# Side-chain swaps in a nanobody against EngB

The starting design was a 116-residue nanobody directed at the probable GTP-binding protein EngB from Alphaproteobacteria. Every structure and binding outcome here came from computational prediction, with nothing measured at the bench.

Target sequence: MKTFSFRTSEDSISFKDYSELKKYGLPEICFTGRSNVGKSSLINAITNRKSLASTSNKPGHTRKIFFYNISRKFMLVDLPGYGYAQVSKRKIEEISQLVFLYLTKRTYLKKVYILIDSRHGFKESDINFLEFIKSNNITYQIVFTKTDKVSHKEREKLIQGIQFHKLIKNNNPFFTSSKTKLGIKDIKKQIINILSENG

Starting nanobody: QVQLVESGGGLVQPGGRLRLSCAASGFTFIIYKMQWYRQSPGTERELVAAINTNGRNIDYGDSVKGRFTISRDNAKTTVYLEMNSLKPEDTATYYCSATLFAGRYWGRGTQVTVSS

Predicted structure:
Amino acid sequence: MKTFSFRTSEDSISFKDYSELKKYGLPEICFTGRSNVGKSSLINAITNRKSLASTSNKPGHTRKIFFYNISRKFMLVDLPGYGYAQVSKRKIEEISQLVFLYLTKRTYLKKVYILIDSRHGFKESDINFLEFIKSNNITYQIVFTKTDKVSHKEREKLIQGIQFHKLIKNNNPFFTSSKTKLGIKDIKKQIINILSENG
Amino acid sequence: QVQLVESGGGLVQPGGRLRLSCAASGFTFIIYKMQWYRQSPGTERELVAAINTNGRNIDYGDSVKGRFTISRDNAKTTVYLEMNSLKPEDTATYYCSATLFAGRYWGRGTQVTVSS
């Protein structure tokens, strides 16, 4: 497959209920993680936009799936985060249901990028999410974000943590920074490879 | 309102059988992984069995493998624990649990006592 622009000027399409999701006929590449992991900044860096995916203070933004059409080659999917610190139990249930149905029922989904803040490493909710992902045979990639905020020693500890954990042993994570653009090209290259496999 | 209501506990002789049930309501049962835990006084709560949303991935604690069977009925929103060849060491309060990656619900528990 030829390279293509990851830049898009199109507005996002959003849904808060799985039953409302439309069939776009394109491969879907999904991003998720704990709240404040840097998901919006990473998406903006990938798509070369200032505010395509905001950390929006708009009401209900965290409860929706956002779709961005990337050069009519694939849909970039901004999935609601998990590990909610300031959301009611009812809202957590609604978001979790949406996330569960998308990840298990959506046939267009090709890969889930699971974002982990380099400063904090894996939390219990990340491990629960990874267990869910693996038990459902969902294709994923671990991405450490905000890597510019950690030392080489701290980065080595993250790699060692992966090797000690049964669930994620033998994973080769990406290390990224939306500030320095570290690892952004690696993500784009992997996406292009995934799309080439689907023709 | 979320509820997990365990039933089927009681007093049974060593080598006996019990069937525990956990009726669930107030949440979307079919998207939750279900578990049974147990706890004896002075011990930490331990996993007994777990079953994923579609019933295909099942885990058992080492001490109950081969004796206990977990199952779920998604139409009745109920999870079961068939307990065979019961031993005095199985005496505990048994708790139903439901988990999704964002949270966990617990039932109140049901007492199982294995004694002559």
């Amino acid at each position: 497959m030829k390279t293509f622009s990851f830049r898009t000027s199109e507005d996002s399409i959003s849904f808060k209920d799985y039953s409302e999701l439309k069939k776009y006929g394109l491969p879907e590449i999904c991003f998720t993680g704990r709240s404040n992991v840097g998901k919006s900044s990473l998406i903006n860096a990938i798509t070369n936009r200032k505010s395509l995916a905001s950390t929006s203070n708009k009401p209900g933004h965290t409860r929706k799936i956002f779709f961005y059409n990337i050069s009519r080659k694939f849909m970039l999917v901004d999935l609601p985060g998990y590990g909610y610190a300031q959301v009611s139990k009812r809202k957590i249930e609604e978001i979790s249901q949406l996330v569960f149905l998308y990840l298990t029922k959506r046939t267009y989904l090709k890969k889930v990028y699971i974002l982990i803040d380099s400063r904090h490493g894996f939390k219990e909710s990340d491990i629960n999410f990874l267990e869910f992902i693996k038990s459902n045979n969902i294709t994923y990639q671990i991405v450490f974000t905000k890597t510019d905020k950690v030392s080489h020693k701290e980065r080595e500890k993250l790699i060692q943590g992966i090797q000690f954990h049964k669930l994620i042993k033998n994973n080769n994570p990406f290390f990224t920074s939306s500030k320095t653009k570290l690892g952004i090209k690696d993500i784009k290259k992997q996406i292009i490879n995934i799309l080439s496999e689907n023709g | 309102q979320v509820q997990l209501v365990e039933s089927g506990g009681g007093l049974v002789q060593p080598g006996g059988r019990l069937r525990l049930s956990c009726a669930a309501s107030g949440f979307t049962f079919i998207i939750y992984k279900m578990q049974w835990y147990r706890q004896s006084p002075g011990t930490e709560r331990e996993l007994v069995a777990a079953i994923n949303t579609n019933g295909r991935n099942i885990d058992y604690g080492d001490s109950v493998k081969g004796r206990f069977t977990i199952s779920r009925d998604n139409a009745k929103t109920t999870v079961y624990l068939e307990m065979n060849s019961l031993k005095p060491e199985d005496t505990a309060t048994y708790y139903c649990s439901a988990t999704l990656f964002a949270g966990r619900y617990w039932g109140r528990g049901t007492q199982v006592t294995v004694s002559s």

Residues are numbered sequentially along each chain, without an antibody numbering scheme. The nanobody sat across two target helices, one carrying E93, S96, Q97, V99 and F100, the other F129, E131, F132 and S135.

In CDR1, Y32 and the backbone of T28 hydrogen-bonded to target E93, I31 lay against Q97 and F100, and K33 formed a salt bridge with E131. In CDR2, T53 touched target F100 and N57 hydrogen-bonded to the S135 backbone. In CDR3, L100 rested on target S96, F101 contacted S96, V99, F129 and F132, and Y105 hydrogen-bonded to E93.

Each candidate carried one or more swaps in the nanobody and was compared with the incumbent, the best design up to that point.

## L100I and F101K

Following L100I and F101K, the complex showed severely impaired predicted binding. The model could not place this candidate reliably, so there were no new contacts to read. Lysine put a charge where a ring had met target V99, F129 and F132, a plausible cause, although the neighbouring CDR3 swap could have contributed. The starting design stayed.

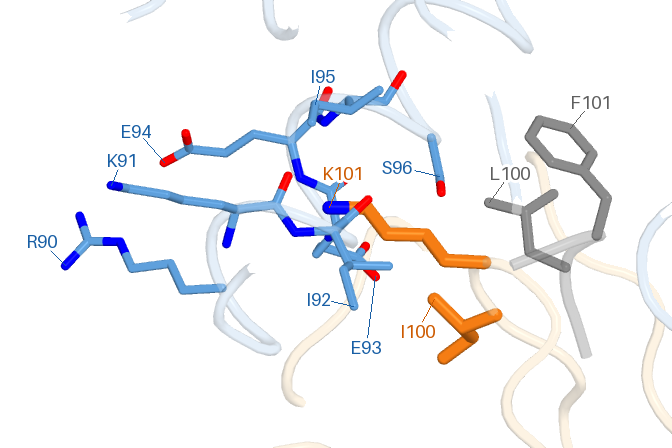
F101K and L100I laid onto the earlier pose near target R90 through S96, with old side chains gray, new ones orange and target residues blue. These views use one predicted model apiece and draw its polar contacts as dashes; the text goes by what most predictions agree on, which may be fewer bonds.

## I31N, F101L and Y105R

Incorporating I31N, F101L and Y105R was predicted to reduce affinity sharply. Again no trustworthy pose emerged. The swaps made the contact with target Q97 and F100 polar, removed the ring between the helices, and replaced a hydrogen-bond partner of E93. The blame could not be divided, and none was kept.

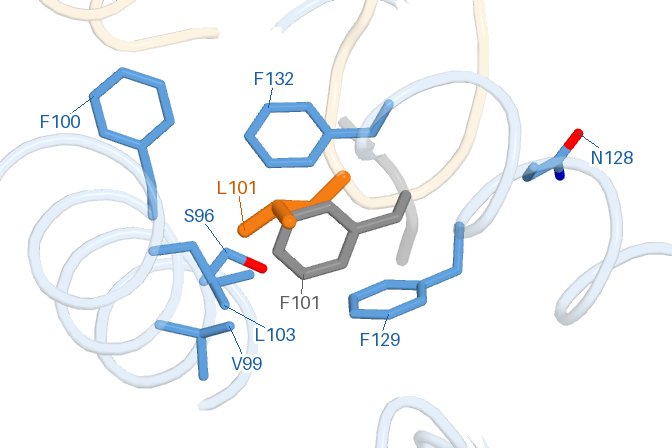
F101L with target S96, V99, F100, L103, N128, F129 and F132.

## K33R

Given K33R, the model expected essentially unaltered binding. The CDR1 lysine had paired with target E131, whereas arginine only grazed S135, and nanobody N52 settled against S135. Either the salt bridge mattered little or the new contact offset its loss. K33 stayed.

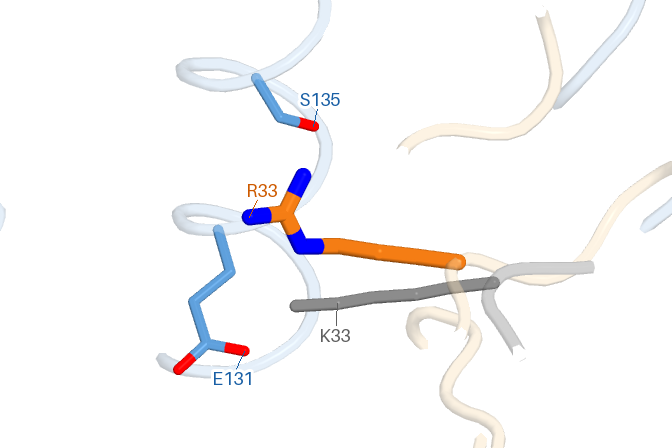
K33R with target E131 and S135.

## F101W

What F101W did was boost predicted binding. Tryptophan in CDR3 retained phenylalanine's contacts with target S96, V99, F129 and F132, added Y82, F100 and N128, and hydrogen-bonded to Y84. The larger ring system probably filled this aromatic-rich site more completely, and it offered an NH donor that phenylalanine lacks. This candidate became the incumbent.

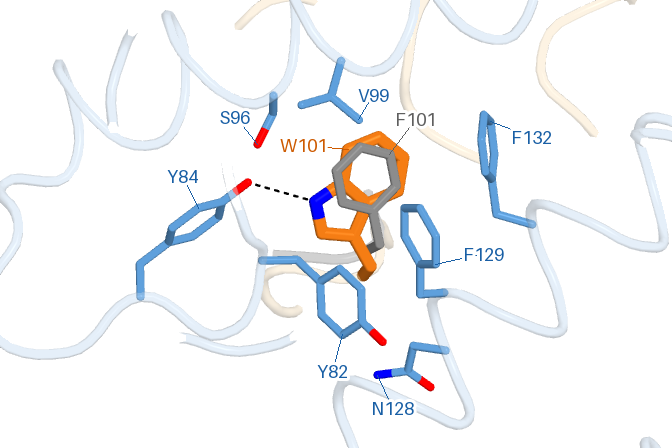
F101W among target Y82, Y84, S96, V99, N128, F129 and F132.

## I30Y

For I30Y, the computed consequence was improved binding. Isoleucine at this CDR1 position had scarcely reached target F100. Tyrosine lay against it and hydrogen-bonded to Q97, so a ring with a polar tip appeared well matched to these neighbouring aromatic and amide side chains. Y30 joined W101 in the incumbent.

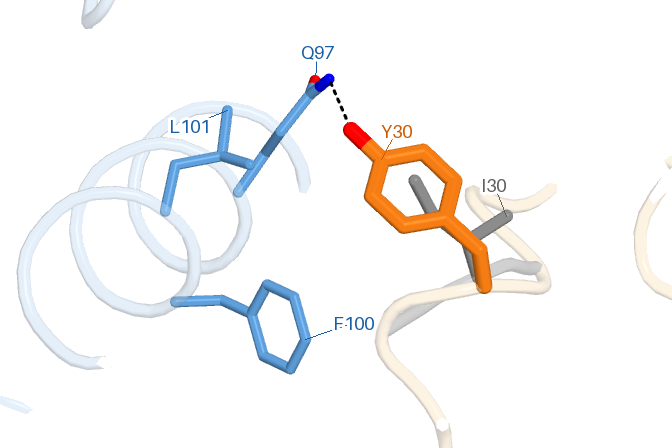
I30Y beside target Q97, F100 and L101.

## W101F

The W101F swap seemed to hurt predicted binding. Phenylalanine still contacted target S96, V99, N128, F129 and F132, but gave up Y82, F100 and Y84, including the hydrogen bond. This reversal supported the idea that tryptophan's extra reach mattered, and W101 was retained.

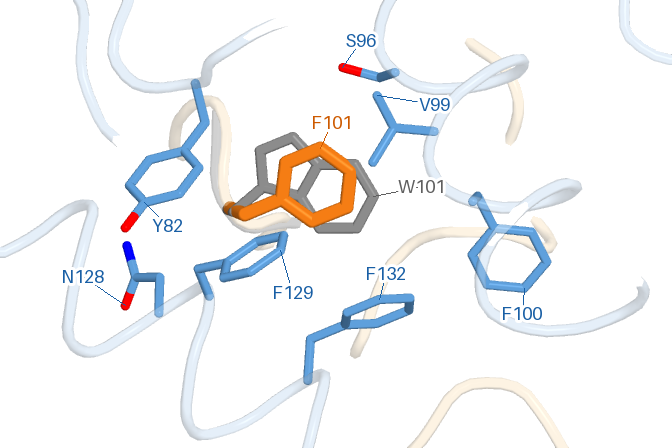
W101F with target Y82, S96, V99, F100, N128, F129 and F132.

## N57D

Following N57D, the complex showed roughly unchanged predicted binding. In the incumbent, this CDR2 asparagine only brushed target S135, and aspartate did the same. So marginal a contact apparently left the added charge little to affect. The swap was dropped.

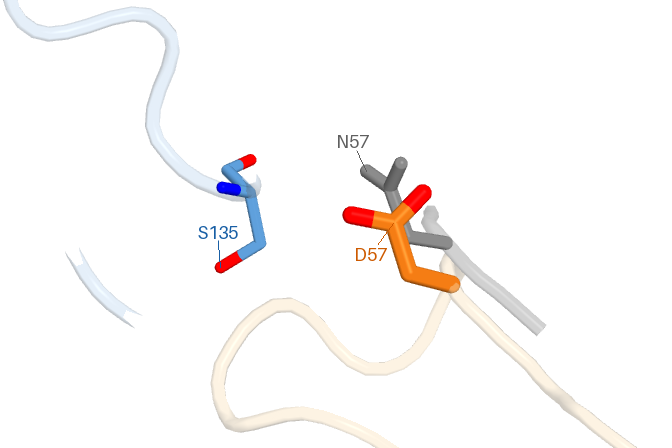
N57D near target S135.

## T28I and W101F

Incorporating T28I and W101F together was not predicted to alter affinity appreciably. In CDR1, isoleucine lost threonine's side-chain hydrogen bond to target E93 but kept the backbone one, and packed against E93 as well as Q97. F101 fell back to S96, V99, F129 and F132.

Since W101F alone had been unfavourable in this incumbent, the tie suggested that I28 compensated. The incumbent was unchanged.

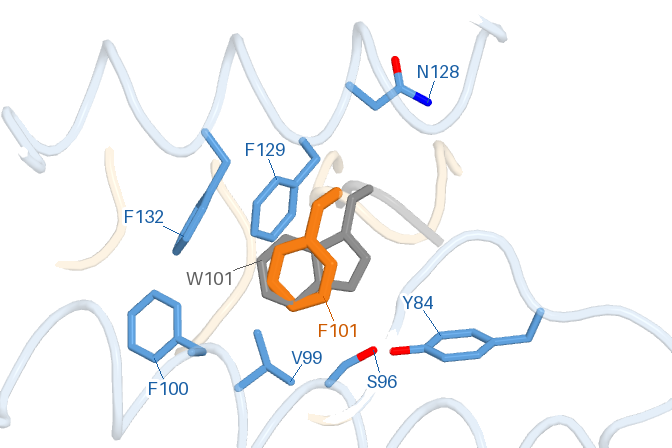
W101F with target Y84, S96, V99, F100, N128, F129 and F132.

## F27R and Y30T

Given F27R and Y30T, the model expected greatly diminished binding. Nanobody F27 had grazed target E93, while arginine grazed R90, a like charge. T30 lost tyrosine's hydrogen bond to Q97 and hardly reached F100.

Elsewhere in CDR1, T28 lost both hydrogen bonds to E93 and Y32 stopped packing against it. New contacts from nanobody V2, K33 and L100 evidently did not compensate. Either swap could have unsettled the loop, and both were discarded.

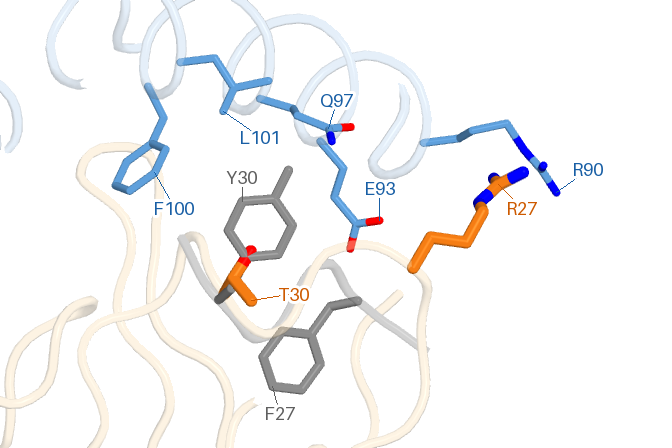
Y30T and F27R with target R90, E93, Q97, F100 and L101.

## T28I and T53N

What T28I and T53N did together was strengthen predicted binding. I28 again traded a side-chain hydrogen bond for packing on target E93, keeping its backbone bond and its contact with Q97. In CDR2, N53 preserved threonine's contact with target F100 and added a hydrogen bond to N136, a natural pairing of amides.

Nanobody K33 also regained its salt bridge with E131, and N57 settled against S135. Neither swap was tested alone, so the credit belonged to the pair, and both entered the incumbent.

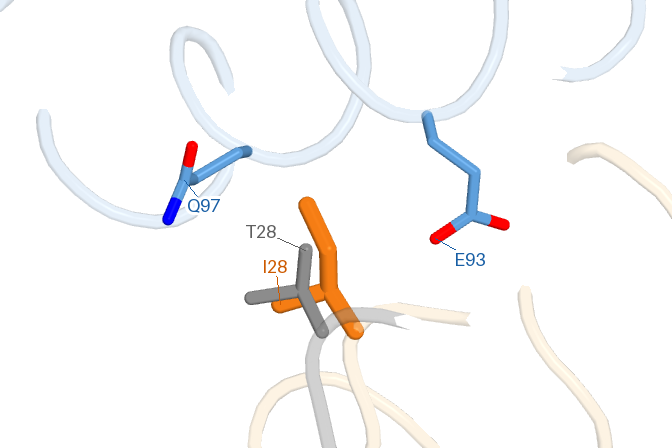
T28I against target E93 and Q97.

## K33R with I28 and N53 in place

For K33R in this background, the computed consequence was that binding held. This time arginine preserved lysine's salt bridge with target E131, so the two positive side chains looked interchangeable. The incumbent kept K33.

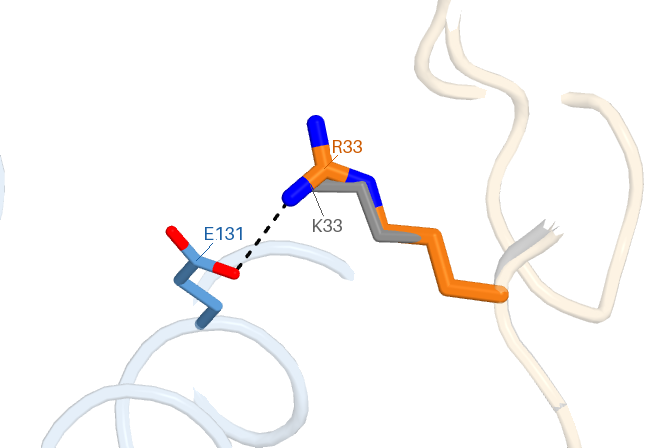
K33R with target E131.

## N57T

The N57T swap seemed to make little difference to predicted binding. Threonine rested on target S135 as asparagine had. Together with the aspartate result, this suggested that the position accepted various small polar residues. N57 stayed.

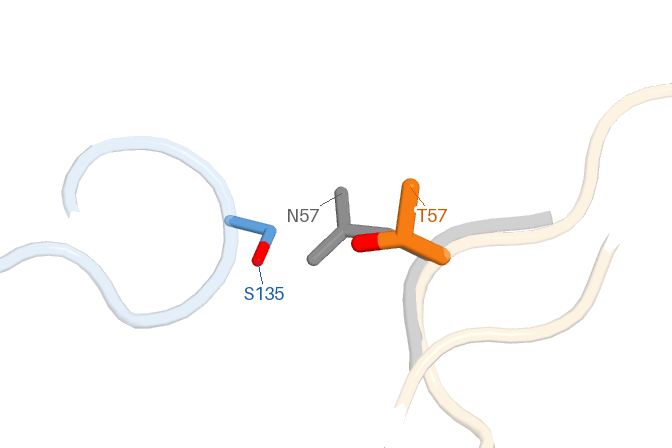
N57T beside target S135.

## L100N

Following L100N, the complex showed about the same predicted binding. The CDR3 leucine had only skimmed target S96 and N128, whereas N100 made a backbone hydrogen bond with N128. Nanobody W101 gained a hydrogen bond to S96, but A102 lost its contact with Y84. These changes may have cancelled, and the swap was not adopted.

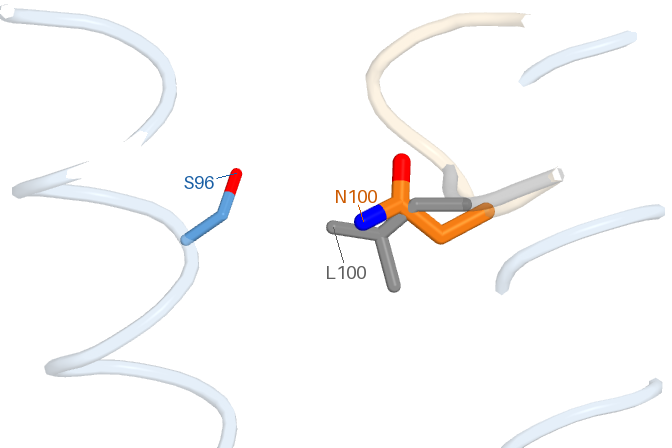
L100N near target S96.

## I31T and A102M

Incorporating I31T and A102M was predicted to reduce affinity. In CDR1, the smaller, more polar threonine kept isoleucine's contact with target F100 but lost S96. In CDR3, methionine extended alanine's contact with Y84 to include Y82, G83 and I92.

The wider contact did not bring a net gain. Weaker packing at position 31 or crowding at 102 could have been responsible, and neither swap was kept.

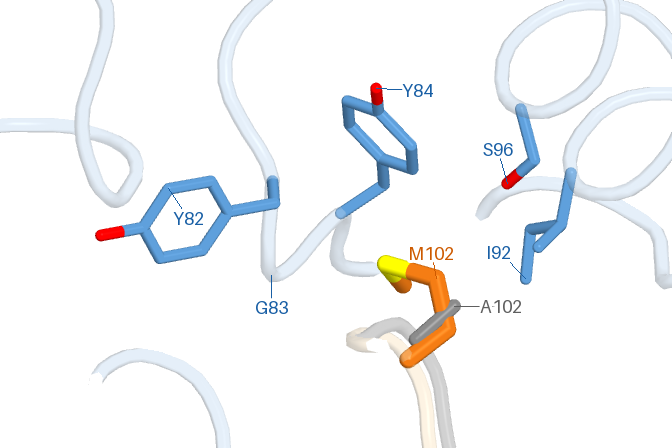
A102M with target Y82, G83, Y84, I92 and S96.

## K33R, T99V and L100N

Given K33R, T99V and L100N, the model expected improved binding. R33 maintained the salt bridge with target E131, and N100 again made its backbone hydrogen bond with N128. V99 in CDR3, like the threonine before it, barely reached N128. Nanobody I31 gained contact with Q97 and N52 hydrogen-bonded to the S135 backbone, while A102 left Y84.

K33R and L100N had each been neutral in this incumbent, which pointed to T99V or to the combination. The nanobody valine's own contacts did not explain the gain. All three swaps were carried forward.

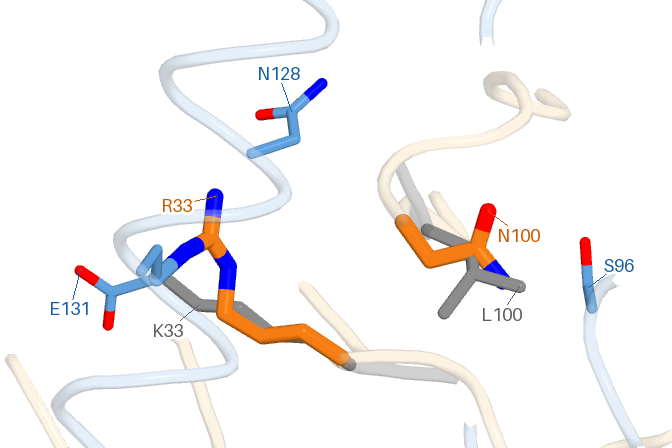
K33R and L100N with target S96, N128 and E131.

## F27R

What F27R did on its own was weaken predicted binding. Phenylalanine had only brushed target E93, and arginine found no stable partner. Nanobody V2 gained a backbone hydrogen bond to E93, but I28 and Y32 lost their bonds to it, and I31 left Q97.

Both candidates containing R27 had disturbed the hold on E93, suggesting that F27 supported the shape of CDR1. It was retained.

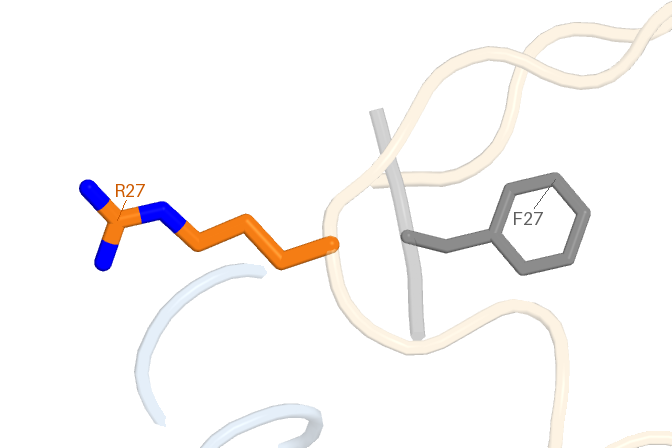
F27R, with the old nanobody laid onto the new pose and no target residue close enough to be drawn.

## W101E

For W101E, the computed consequence was far worse binding. Tryptophan had packed against target Y82, S96, V99, F100, F129 and F132, and with glutamate the model found no convincing pose. Losing the rings and bringing a charge to this largely nonpolar site were both likely costs. The incumbent stood.

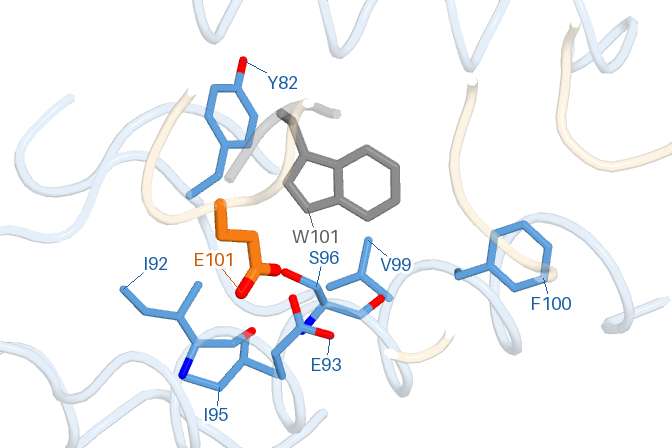
W101E laid onto the earlier pose near target Y82, I92, E93, I95, S96, V99 and F100.

## The final design

The best design overall carried T28I, I30Y, K33R, T53N, T99V, L100N and F101W. Its predicted binding was far better than that of the starting nanobody, and its interface was modelled with confidence.

Final nanobody: QVQLVESGGGLVQPGGRLRLSCAASGFIFYIYRMQWYRQSPGTERELVAAINNNGRNIDYGDSVKGRFTISRDNAKTTVYLEMNSLKPEDTATYYCSAVNWAGRYWGRGTQVTVSS

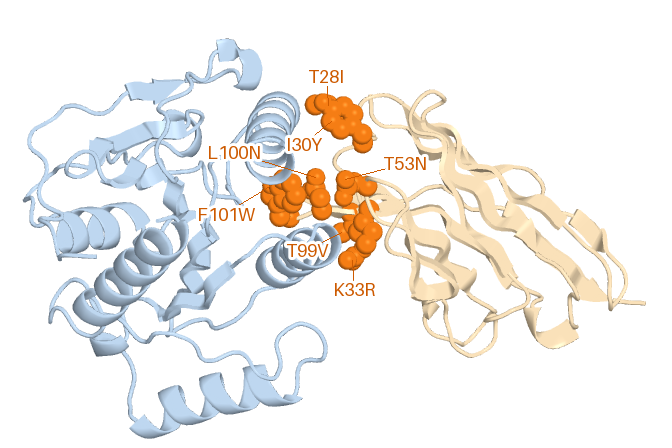
The final complex, with the target pale blue, the nanobody pale orange and side chains that differ from the start shown as orange spheres.

## What this target wants from a binder

The predictions most clearly favoured a large aromatic at nanobody position 101, set among target Y82, V99, F100, F129 and F132, with tryptophan ahead of phenylalanine. They also favoured tyrosine at 30, which both packed on target F100 and hydrogen-bonded to Q97.

The preferred CDR1 held target E93 through Y32 and the backbone at 28, with isoleucines at 28 and 31 lying along the helix. N53, reaching target N136, and the V99 and N100 pair were favoured only within combinations. Position 33 accepted lysine or arginine opposite E131, and 57 tolerated each small polar residue tried.

The predictions argued against a charge at 101 and against arginine in place of F27, even though that ring hardly touched the target. Smaller polar residues at 30 or 31 also appeared only in losing candidates, though always alongside other swaps.